Sequence changes in an antibody Fv against the RcsC response regulatory domain

The binder covers a largely helical surface on the response regulatory domain of the Escherichia coli sensor histidine kinase RcsC, where arginines and glutamines lie beside a hydrophobic patch. All structures and effects on binding described here are computed predictions, not laboratory measurements.

Target sequence: MILVVDDHPINRRLLADQLGSLGYQCKTANDGVDALNVLSKNHIDIVLSDVNMPNMDGYRLTQRIRQLGLTLPVIGVTANALAEEKQRCLESGMDSCLSKPVTLDVIKQTLTLYA

Starting design: VH: EVQLVESGGGLVQPGGSLRLSCAASGFTLSSYFMNWVRQAPGKGLEWVGEILLYAQGGTTHYAESVKGRFTISRDDSKNSLYLQMNSLKTEDTAVYYCARVSMEFRGGRWRLSDDAPWGQGTTVTVSS VL: DIVMTQTPLSLSVTPGQPASISCKSSQSFASPRIRPLLNWVLQKPGQSPQRLIYELSKRASGVPDRFSGSGSGTDFTLKISRVEAEDVGVYYCMQSFVSETFGQGTKLEIK

Co-folded model of the target and the binder:
Amino acid sequence: MILVVDDHPINRRLLADQLGSLGYQCKTANDGVDALNVLSKNHIDIVLSDVNMPNMDGYRLTQRIRQLGLTLPVIGVTANALAEEKQRCLESGMDSCLSKPVTLDVIKQTLTLYA
Amino acid sequence: EVQLVESGGGLVQPGGSLRLSCAASGFTLSSYFMNWVRQAPGKGLEWVGEILLYAQGGTTHYAESVKGRFTISRDDSKNSLYLQMNSLKTEDTAVYYCARVSMEFRGGRWRLSDDAPWGQGTTVTVSS
Amino acid sequence: DIVMTQTPLSLSVTPGQPASISCKSSQSFASPRIRPLLNWVLQKPGQSPQRLIYELSKRASGVPDRFSGSGSGTDFTLKISRVEAEDVGVYYCMQSFVSETFGQGTKLEIK
């Protein structure tokens, strides 16, 4: 079960459809607060989270996931491909960071690494 | 001995600026998430903001009441945390504390600590 | 943001008697599947705050075993089995599940 966290409804649906085409089951959340609620109620194996979100961004969401004692892979999704942003993702507790736009091949390769 | 010492408080007019410092001893500040918390006179504690780990500046988050006006930073060479306060309002009058969060990143892994010390506080007064 | 509401706001206790402080959150964030991020902080007169209880029920280093924390869902409690003179101060609950917010504080005094 993969949790997709993105505040943009179109991006969230697109990523969920891509995951479905690869044979993965997923749940969705519209921000970090919603994601924490899903995590508290469901067994989730991997989190794919947009970095830039209102209410609770991907950095703060990841901090809370780790503080909650969860060690599952958290993969950030960012529009900023700079090395500084990737380092910031890792230091927040994320396992890796993907640059937008995220292609089906990149998703497949990334999930195989953490499955 | 783990210790946090705040300084830089004082009297400032509304619209002014102040920079608070928090000197850490007995631990490596860059290994921990850090908070700023304030207490207005006769009031309770209010979270101001946090800084996560990051080699330069760290990822920061702020309370809505201070967003856009306050900036948290750190200087690892001085083992010090800073709070830059701009566009100060009378509502910002408080004792300001720095506090160590019990979460640390050390040796490539996350750890919890039952020790989360607070500093002694520094007083900021914003008054005409 | 999550609002934390403490009751009572003031408490006067005879030494040796028990005391209890309630904290309610505006939304549930406790679950057996995750670590509870609820804390209790004590500010003694003229002193800076110090952590008393973390992760709902764990005592910080140096905190006497007469202090205990409990709760679930939205309802949390700090208990002192036998109040001593050194326990005077203001007690705050604080959550860090969503944001980081404190309750209003409960002032404990000796009768």

Numbering is sequential along each chain. Binder residues are labelled heavy-chain or light-chain, and unlabelled residues belong to the target. Each variant is made from and compared with the reference, the best design so far.

1. Heavy-chain F33E replaces a CDR-H1 ring resting on Gln63, and heavy-chain Q56F a CDR-H2 glutamine without a lasting contact. The variant ranks slightly higher and becomes the reference. The glutamate hydrogen-bonds to Gln63 and forms a salt bridge with Arg64, while the new phenylalanine lies against Gln63 and Ser92. Charge pairing, added packing or both may help.

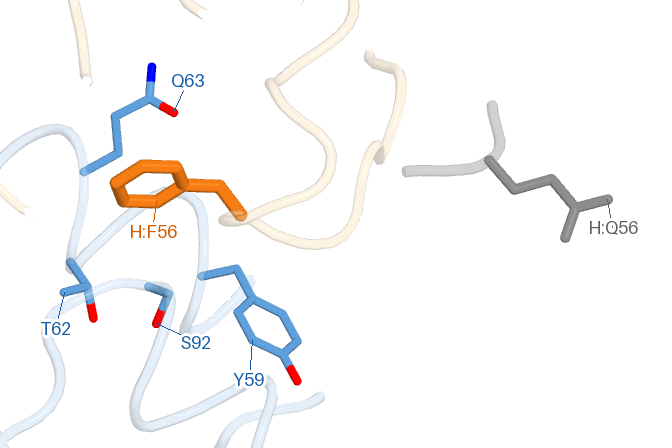
Heavy-chain Q56F near Tyr59, Thr62, Gln63 and Ser92, with the old binder overlaid on the new pose (old side chain gray, new orange, target blue). In every panel, a dashed line is a polar contact in that particular model; the text goes by what most predictions agree on, which may be fewer bonds.

2. In CDR-H3, heavy-chain V101G removes a valine grazing Gln67, and heavy-chain W110F shrinks a ring covering Gln63, Arg66 and Gln67. The ranking is essentially unchanged, and neither is kept. Glycine makes no steady contact, while phenylalanine covers the same residues, suggesting that the smaller ring suffices.

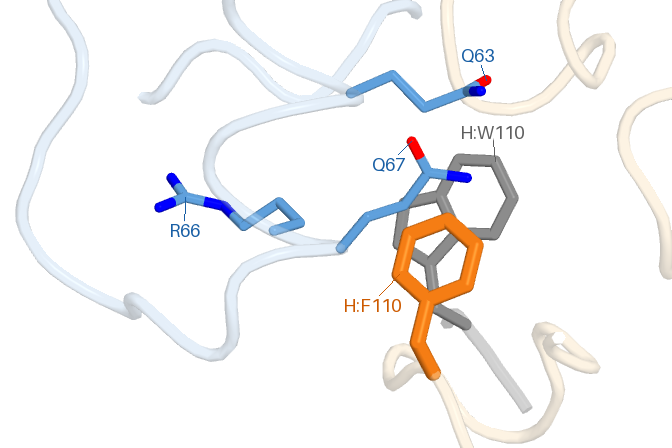
Heavy-chain W110F beside Gln63, Arg66 and Gln67.

3. Heavy-chain M103Q changes a CDR-H3 methionine that brushes Gln67, and light-chain L37M a CDR-L1 leucine against Leu68. This variant outperforms the reference in silico and replaces it. The glutamine packs against Gln67 and hydrogen-bonds to its backbone, while the new methionine stays on Leu68. The added bond plausibly helps, though neither change is isolated.

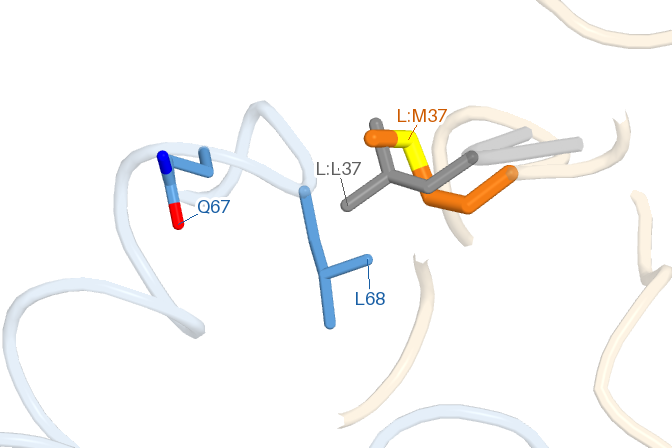
Light-chain L37M beside Gln67 and Leu68.

4. Heavy-chain G57S alters a CDR-H2 glycine whose backbone bonds to Arg88, and light-chain I34F a CDR-L1 isoleucine touching Ser40, Leu68 and Leu70. The pair ranks lower and is dropped. Serine meets Tyr59 but loses the Arg88 bond, and phenylalanine additionally reaches Leu39. Neighbouring hydrogen bonds also shift, leaving the cause unclear.

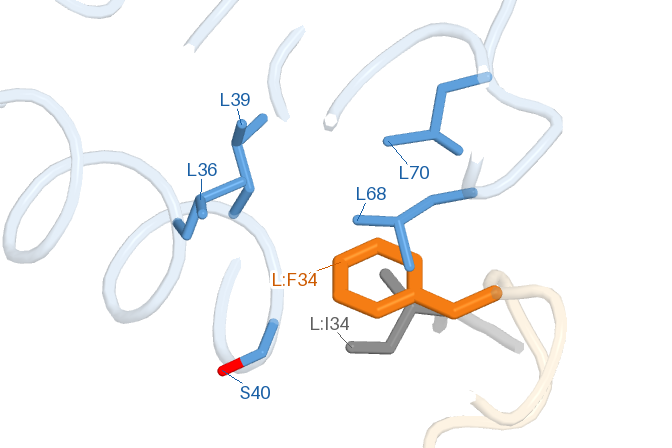
Light-chain I34F among Leu36, Leu39, Ser40, Leu68 and Leu70.

5. Heavy-chain W110F is combined with light-chain I34F, replacing the tryptophan on Gln63, Arg66 and Gln67 and the isoleucine on Ser40, Leu68 and Leu70. Ranking slightly higher, this becomes the reference. Both rings preserve those contacts, and the light-chain ring adds Leu39. Fuller coverage of the leucine patch may contribute.

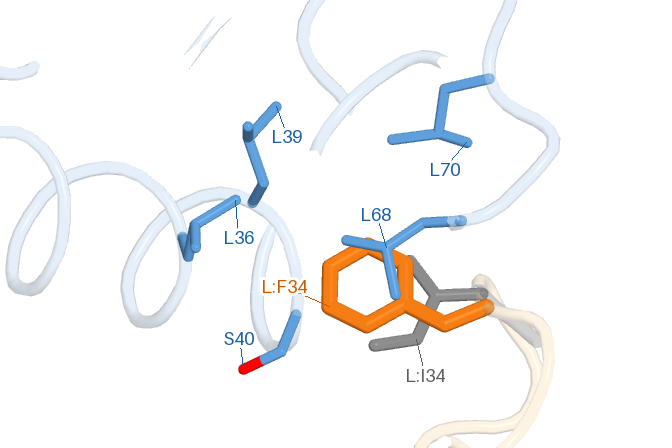
Light-chain I34F with Leu36, Leu39, Ser40, Leu68 and Leu70.

6. Heavy-chain L52R replaces a CDR-H2 leucine lying on Tyr59, Arg60 and Gln63, and light-chain Q27W a CDR-L1 glutamine just reaching Val33. The variant underperforms in silico and is set aside. Tryptophan packs against Val33 and Asn37, but the arginine sits near Arg60 and Arg64, where repulsion probably outweighs any gain.

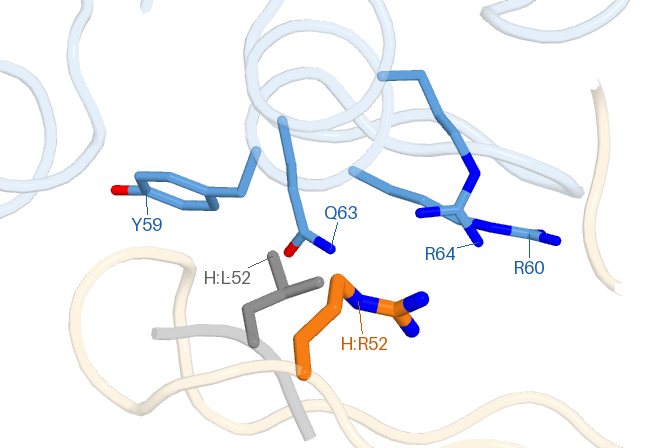
Heavy-chain L52R near Tyr59, Arg60, Gln63 and Arg64.

7. Heavy-chain Q103Y exchanges the glutamine bonded to Gln67. Light-chain V98N exchanges a CDR-L3 valine that touches Val33 and Met56 and bonds through its backbone to Arg60 and Arg64. The result ranks lower, so the reference stands. Tyrosine finds no stable partner and asparagine only skims the surface, so either loss could be responsible.

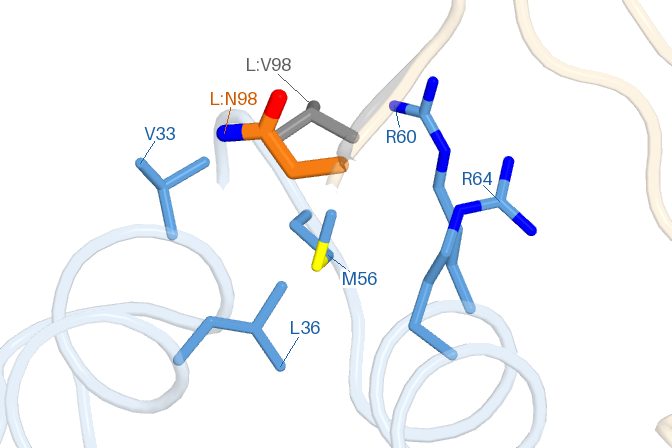
Light-chain V98N near Val33, Leu36, Met56, Arg60 and Arg64.

8. Heavy-chain L53S changes a CDR-H2 leucine whose backbone bonds to Gln63. It ranks about level and is not adopted. Serine keeps that bond and adds another to Gln63 through its hydroxyl, perhaps gaining little over bonding to water.

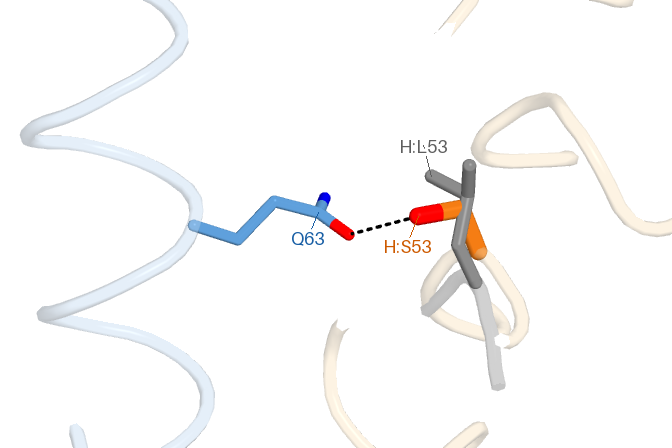
Heavy-chain L53S beside Gln63.

9. Heavy-chain A55S adds a hydroxyl to a CDR-H2 alanine bonded backbone to backbone with Gly93. The ranking hardly moves, and alanine stays. Serine makes the same bond, which presumably depends little on either side chain.

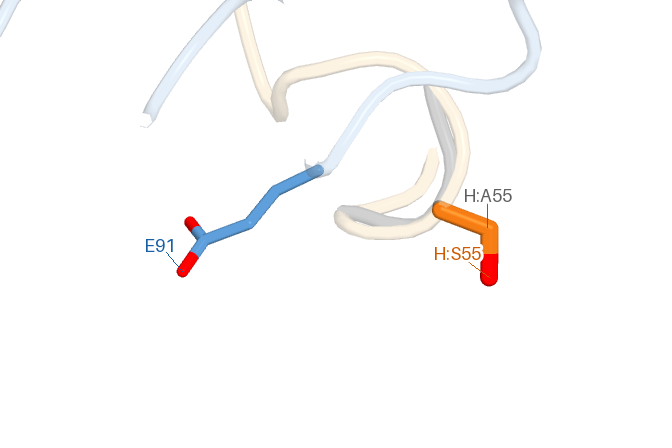
Heavy-chain A55S beside Glu91.

10. Heavy-chain L52G removes the leucine on Tyr59, Arg60 and Gln63, and heavy-chain F56S the ring on Thr62, Gln63, Arg66 and Gly93. Together they underperform in silico and are discarded. Glycine scarcely reaches Arg60, and serine hydrogen-bonds to Gln63, which apparently cannot make up for the lost packing.

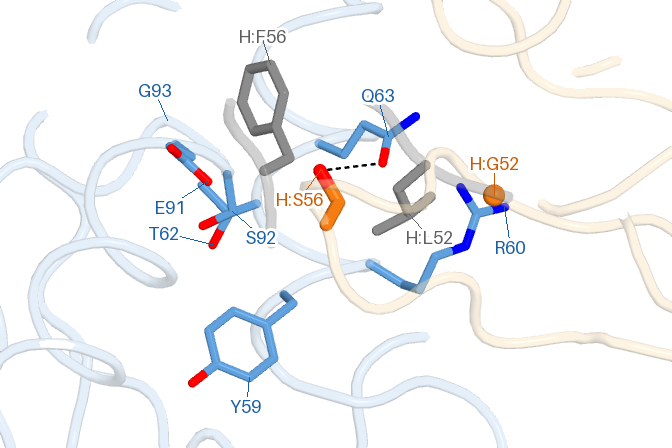
Heavy-chain F56S and L52G near Tyr59, Arg60, Thr62, Gln63 and Gly93.

11. Heavy-chain Q103A shortens the glutamine that lies against Gln67 and bonds to its backbone. The variant ranks far lower and is dropped. Alanine has no steady contact, and some CDR-H2 contacts also disappear. Because this change is made alone, it suggests that the glutamine is an important anchor.

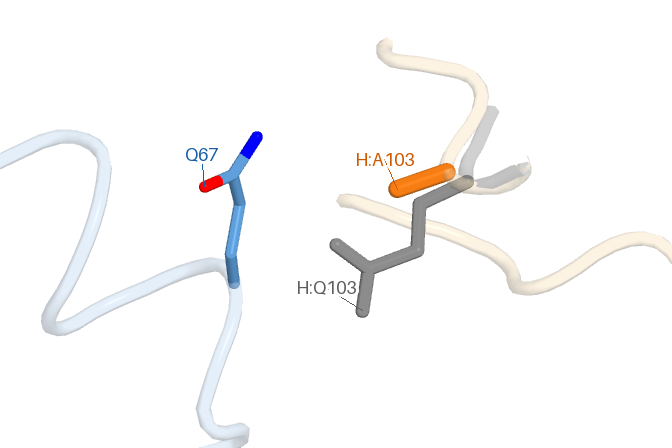
Heavy-chain Q103A beside Gln67.

12. Heavy-chain V101T alters the valine grazing Gln67, and heavy-chain F110H the ring across Gln63, Arg66 and Gln67. The pair underperforms by a wide margin in silico and is not kept. No reliable pose is predicted, so contacts cannot explain the result. Greater polarity at either position may unsettle CDR-H3.

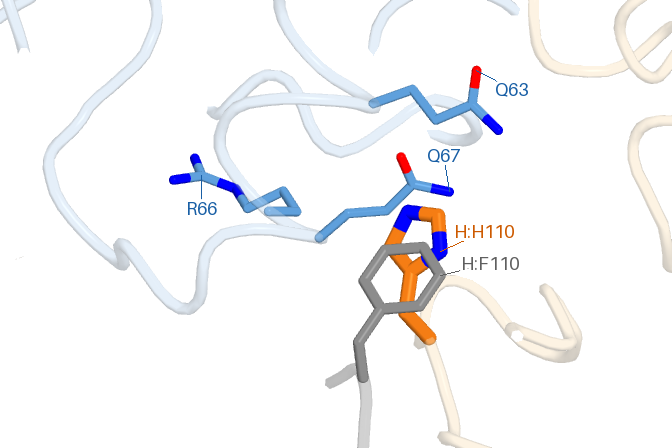
Heavy-chain F110H with Gln63, Arg66 and Gln67.

13. Heavy-chain F56Q restores glutamine in place of the ring on Thr62, Gln63, Arg66 and Gly93, while light-chain S99T changes a CDR-L3 serine brushing Arg60 and Arg64. This ranks far lower, leaving the reference intact. The binder's placement is too uncertain to assign contacts, but lost aromatic packing would fit variant 10.

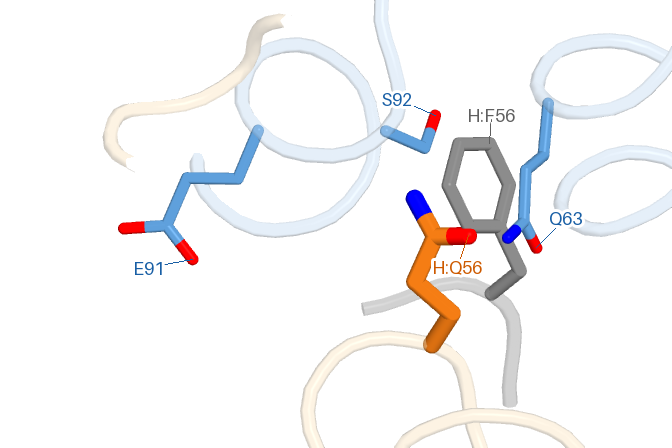
Heavy-chain F56Q with Gln63, Glu91 and Ser92, the old binder overlaid on the new pose.

14. Heavy-chain L52Q replaces the leucine on Tyr59, Arg60 and Gln63. Light-chain F97S replaces a CDR-L3 phenylalanine that touches Leu36 and Leu68 and bonds through its backbone to Arg64. The variant greatly underperforms in silico and is discarded. No dependable pose emerges, possibly because both chains give up hydrophobic contact at once.

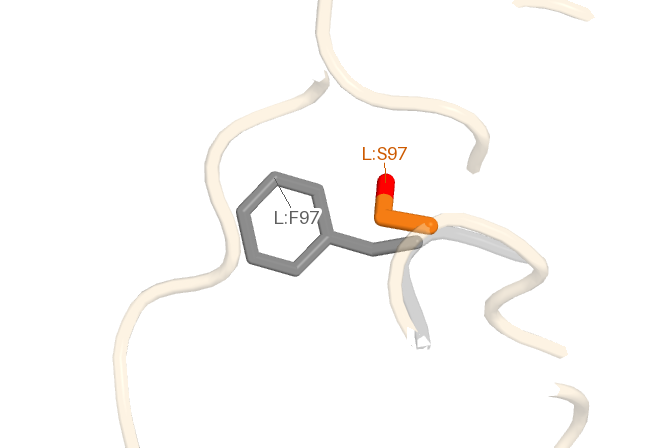
Light-chain F97S, with the old binder overlaid on the new pose.

15. Heavy-chain E33Y exchanges the glutamate that hydrogen-bonds to Gln63 and Gln67 and pairs with Arg64. It ranks lower, and glutamate stays. Tyrosine rests on both glutamines without those bonds or the salt bridge, suggesting that this basic, polar spot suits a carboxylate better than a ring.

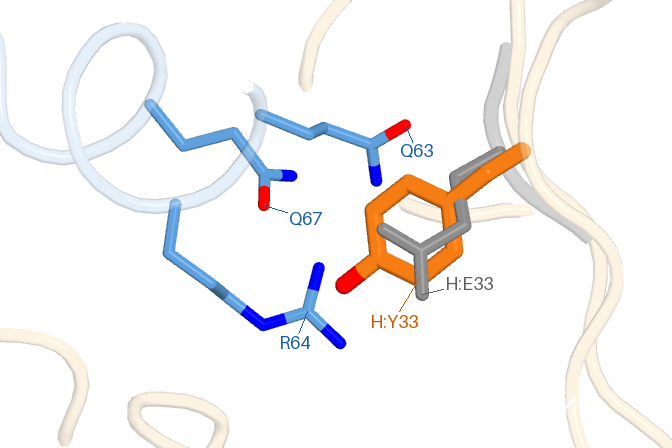
Heavy-chain E33Y near Gln63, Arg64 and Gln67.

16. Light-chain Q27Y replaces the glutamine that just reaches Val33. The variant outperforms the reference in silico and takes its place. Tyrosine packs against and hydrogen-bonds to Asn37, and light-chain Phe29 settles onto Leu36 and Asn37. The gain probably reflects closer engagement of this helix by CDR-L1.

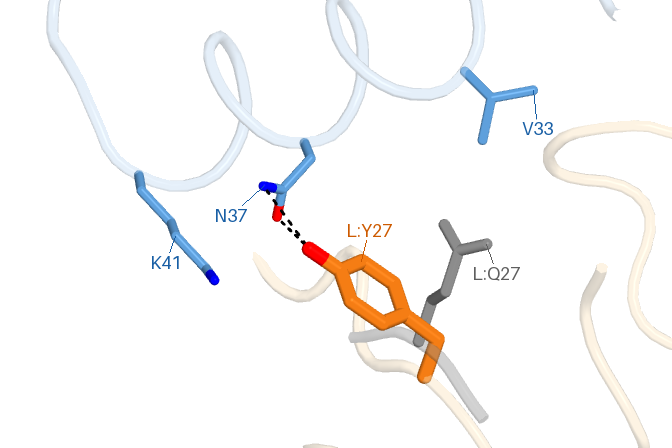
Light-chain Q27Y near Val33, Asn37 and Lys41.

17. Heavy-chain G57S changes the glycine bonded to Arg88, and light-chain S99T the serine brushing Arg60 and Arg64. The variant ranks about the same, and neither is carried forward. The new serine touches Tyr59 and bonds to Arg88, while threonine grazes Arg60. Heavy-chain Leu52 loses Tyr59, so gains and losses may cancel.

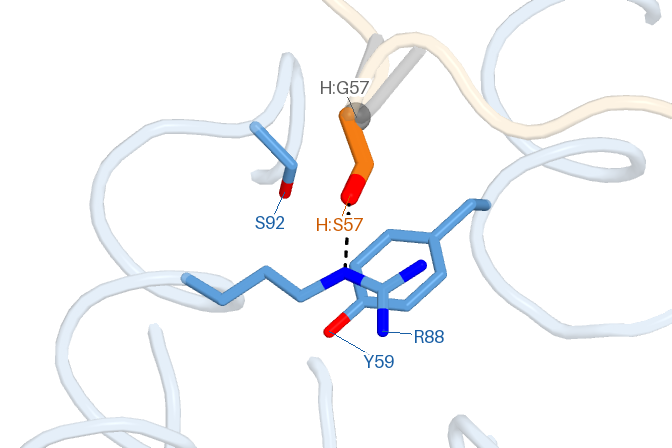
Heavy-chain G57S near Tyr59, Arg88 and Ser92.

18. Heavy-chain G57S, at the glycine bonded to Arg88, is paired with light-chain S31N, at a CDR-L1 serine resting on Ser40. The combination ranks lower and is dropped. The new serine again meets Tyr59 and Arg88, and asparagine bonds to the backbones of Leu39 and Ser40. Light-chain Tyr27 shifts from Asn37 to Ser40, which may explain the decline.

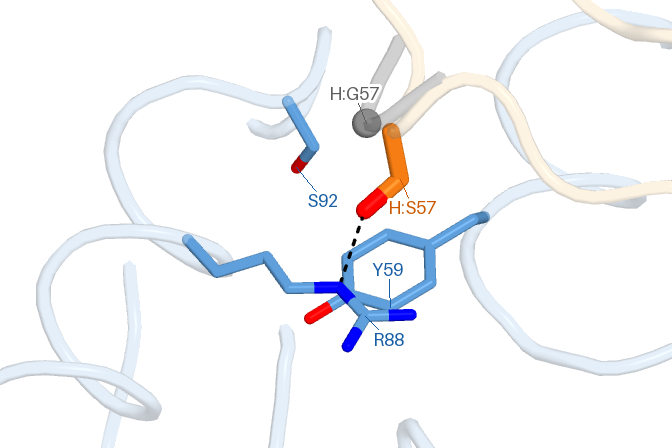
Heavy-chain G57S with Tyr59, Arg88 and Ser92.

The best design is variant 16, carrying heavy-chain F33E, Q56F, M103Q and W110F and light-chain Q27Y, I34F and L37M. It ranks far higher than the starting design, and its interface is predicted with moderate confidence.

Final design: VH: EVQLVESGGGLVQPGGSLRLSCAASGFTLSSYEMNWVRQAPGKGLEWVGEILLYAFGGTTHYAESVKGRFTISRDDSKNSLYLQMNSLKTEDTAVYYCARVSQEFRGGRFRLSDDAPWGQGTTVTVSS VL: DIVMTQTPLSLSVTPGQPASISCKSSYSFASPRFRPMLNWVLQKPGQSPQRLIYELSKRASGVPDRFSGSGSGTDFTLKISRVEAEDVGVYYCMQSFVSETFGQGTKLEIK

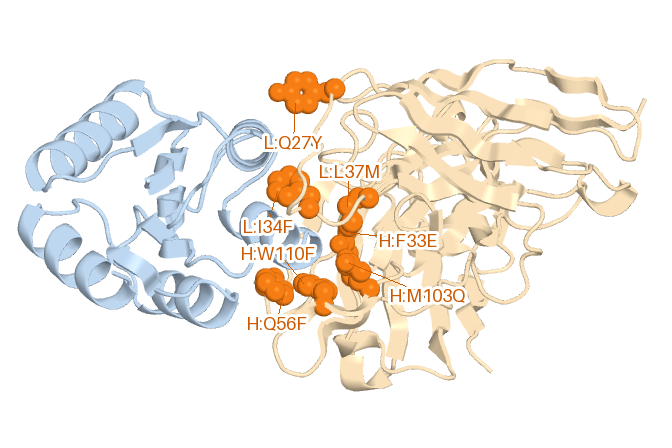
The final complex, with the target pale blue, the binder pale orange and side chains that differ from the start as orange spheres.

The predictions favor polar side chains matched to specific partners: glutamate at heavy-chain 33 for Gln63, Arg64 and Gln67, glutamine at heavy-chain 103 for the Gln67 backbone, and tyrosine at light-chain 27 for Asn37. Each is supported by a change made alone.

On the less direct evidence of paired changes, they also favor hydrophobic packing around these bonds. Heavy-chain Leu52, Phe56 and Phe110 cover the helix from Tyr59 to Gln67, light-chain Phe34 and Phe97 cover the patch around Leu68, and light-chain Val98 meets Val33 and Met56.

The predictions argue against positive charge beside Arg60 and Arg64, smaller or more polar residues at the packing positions, and loss of the bond to the Gln67 backbone. Serine at heavy-chain 53 or 55, where the backbone already makes the contact, brings no predicted benefit.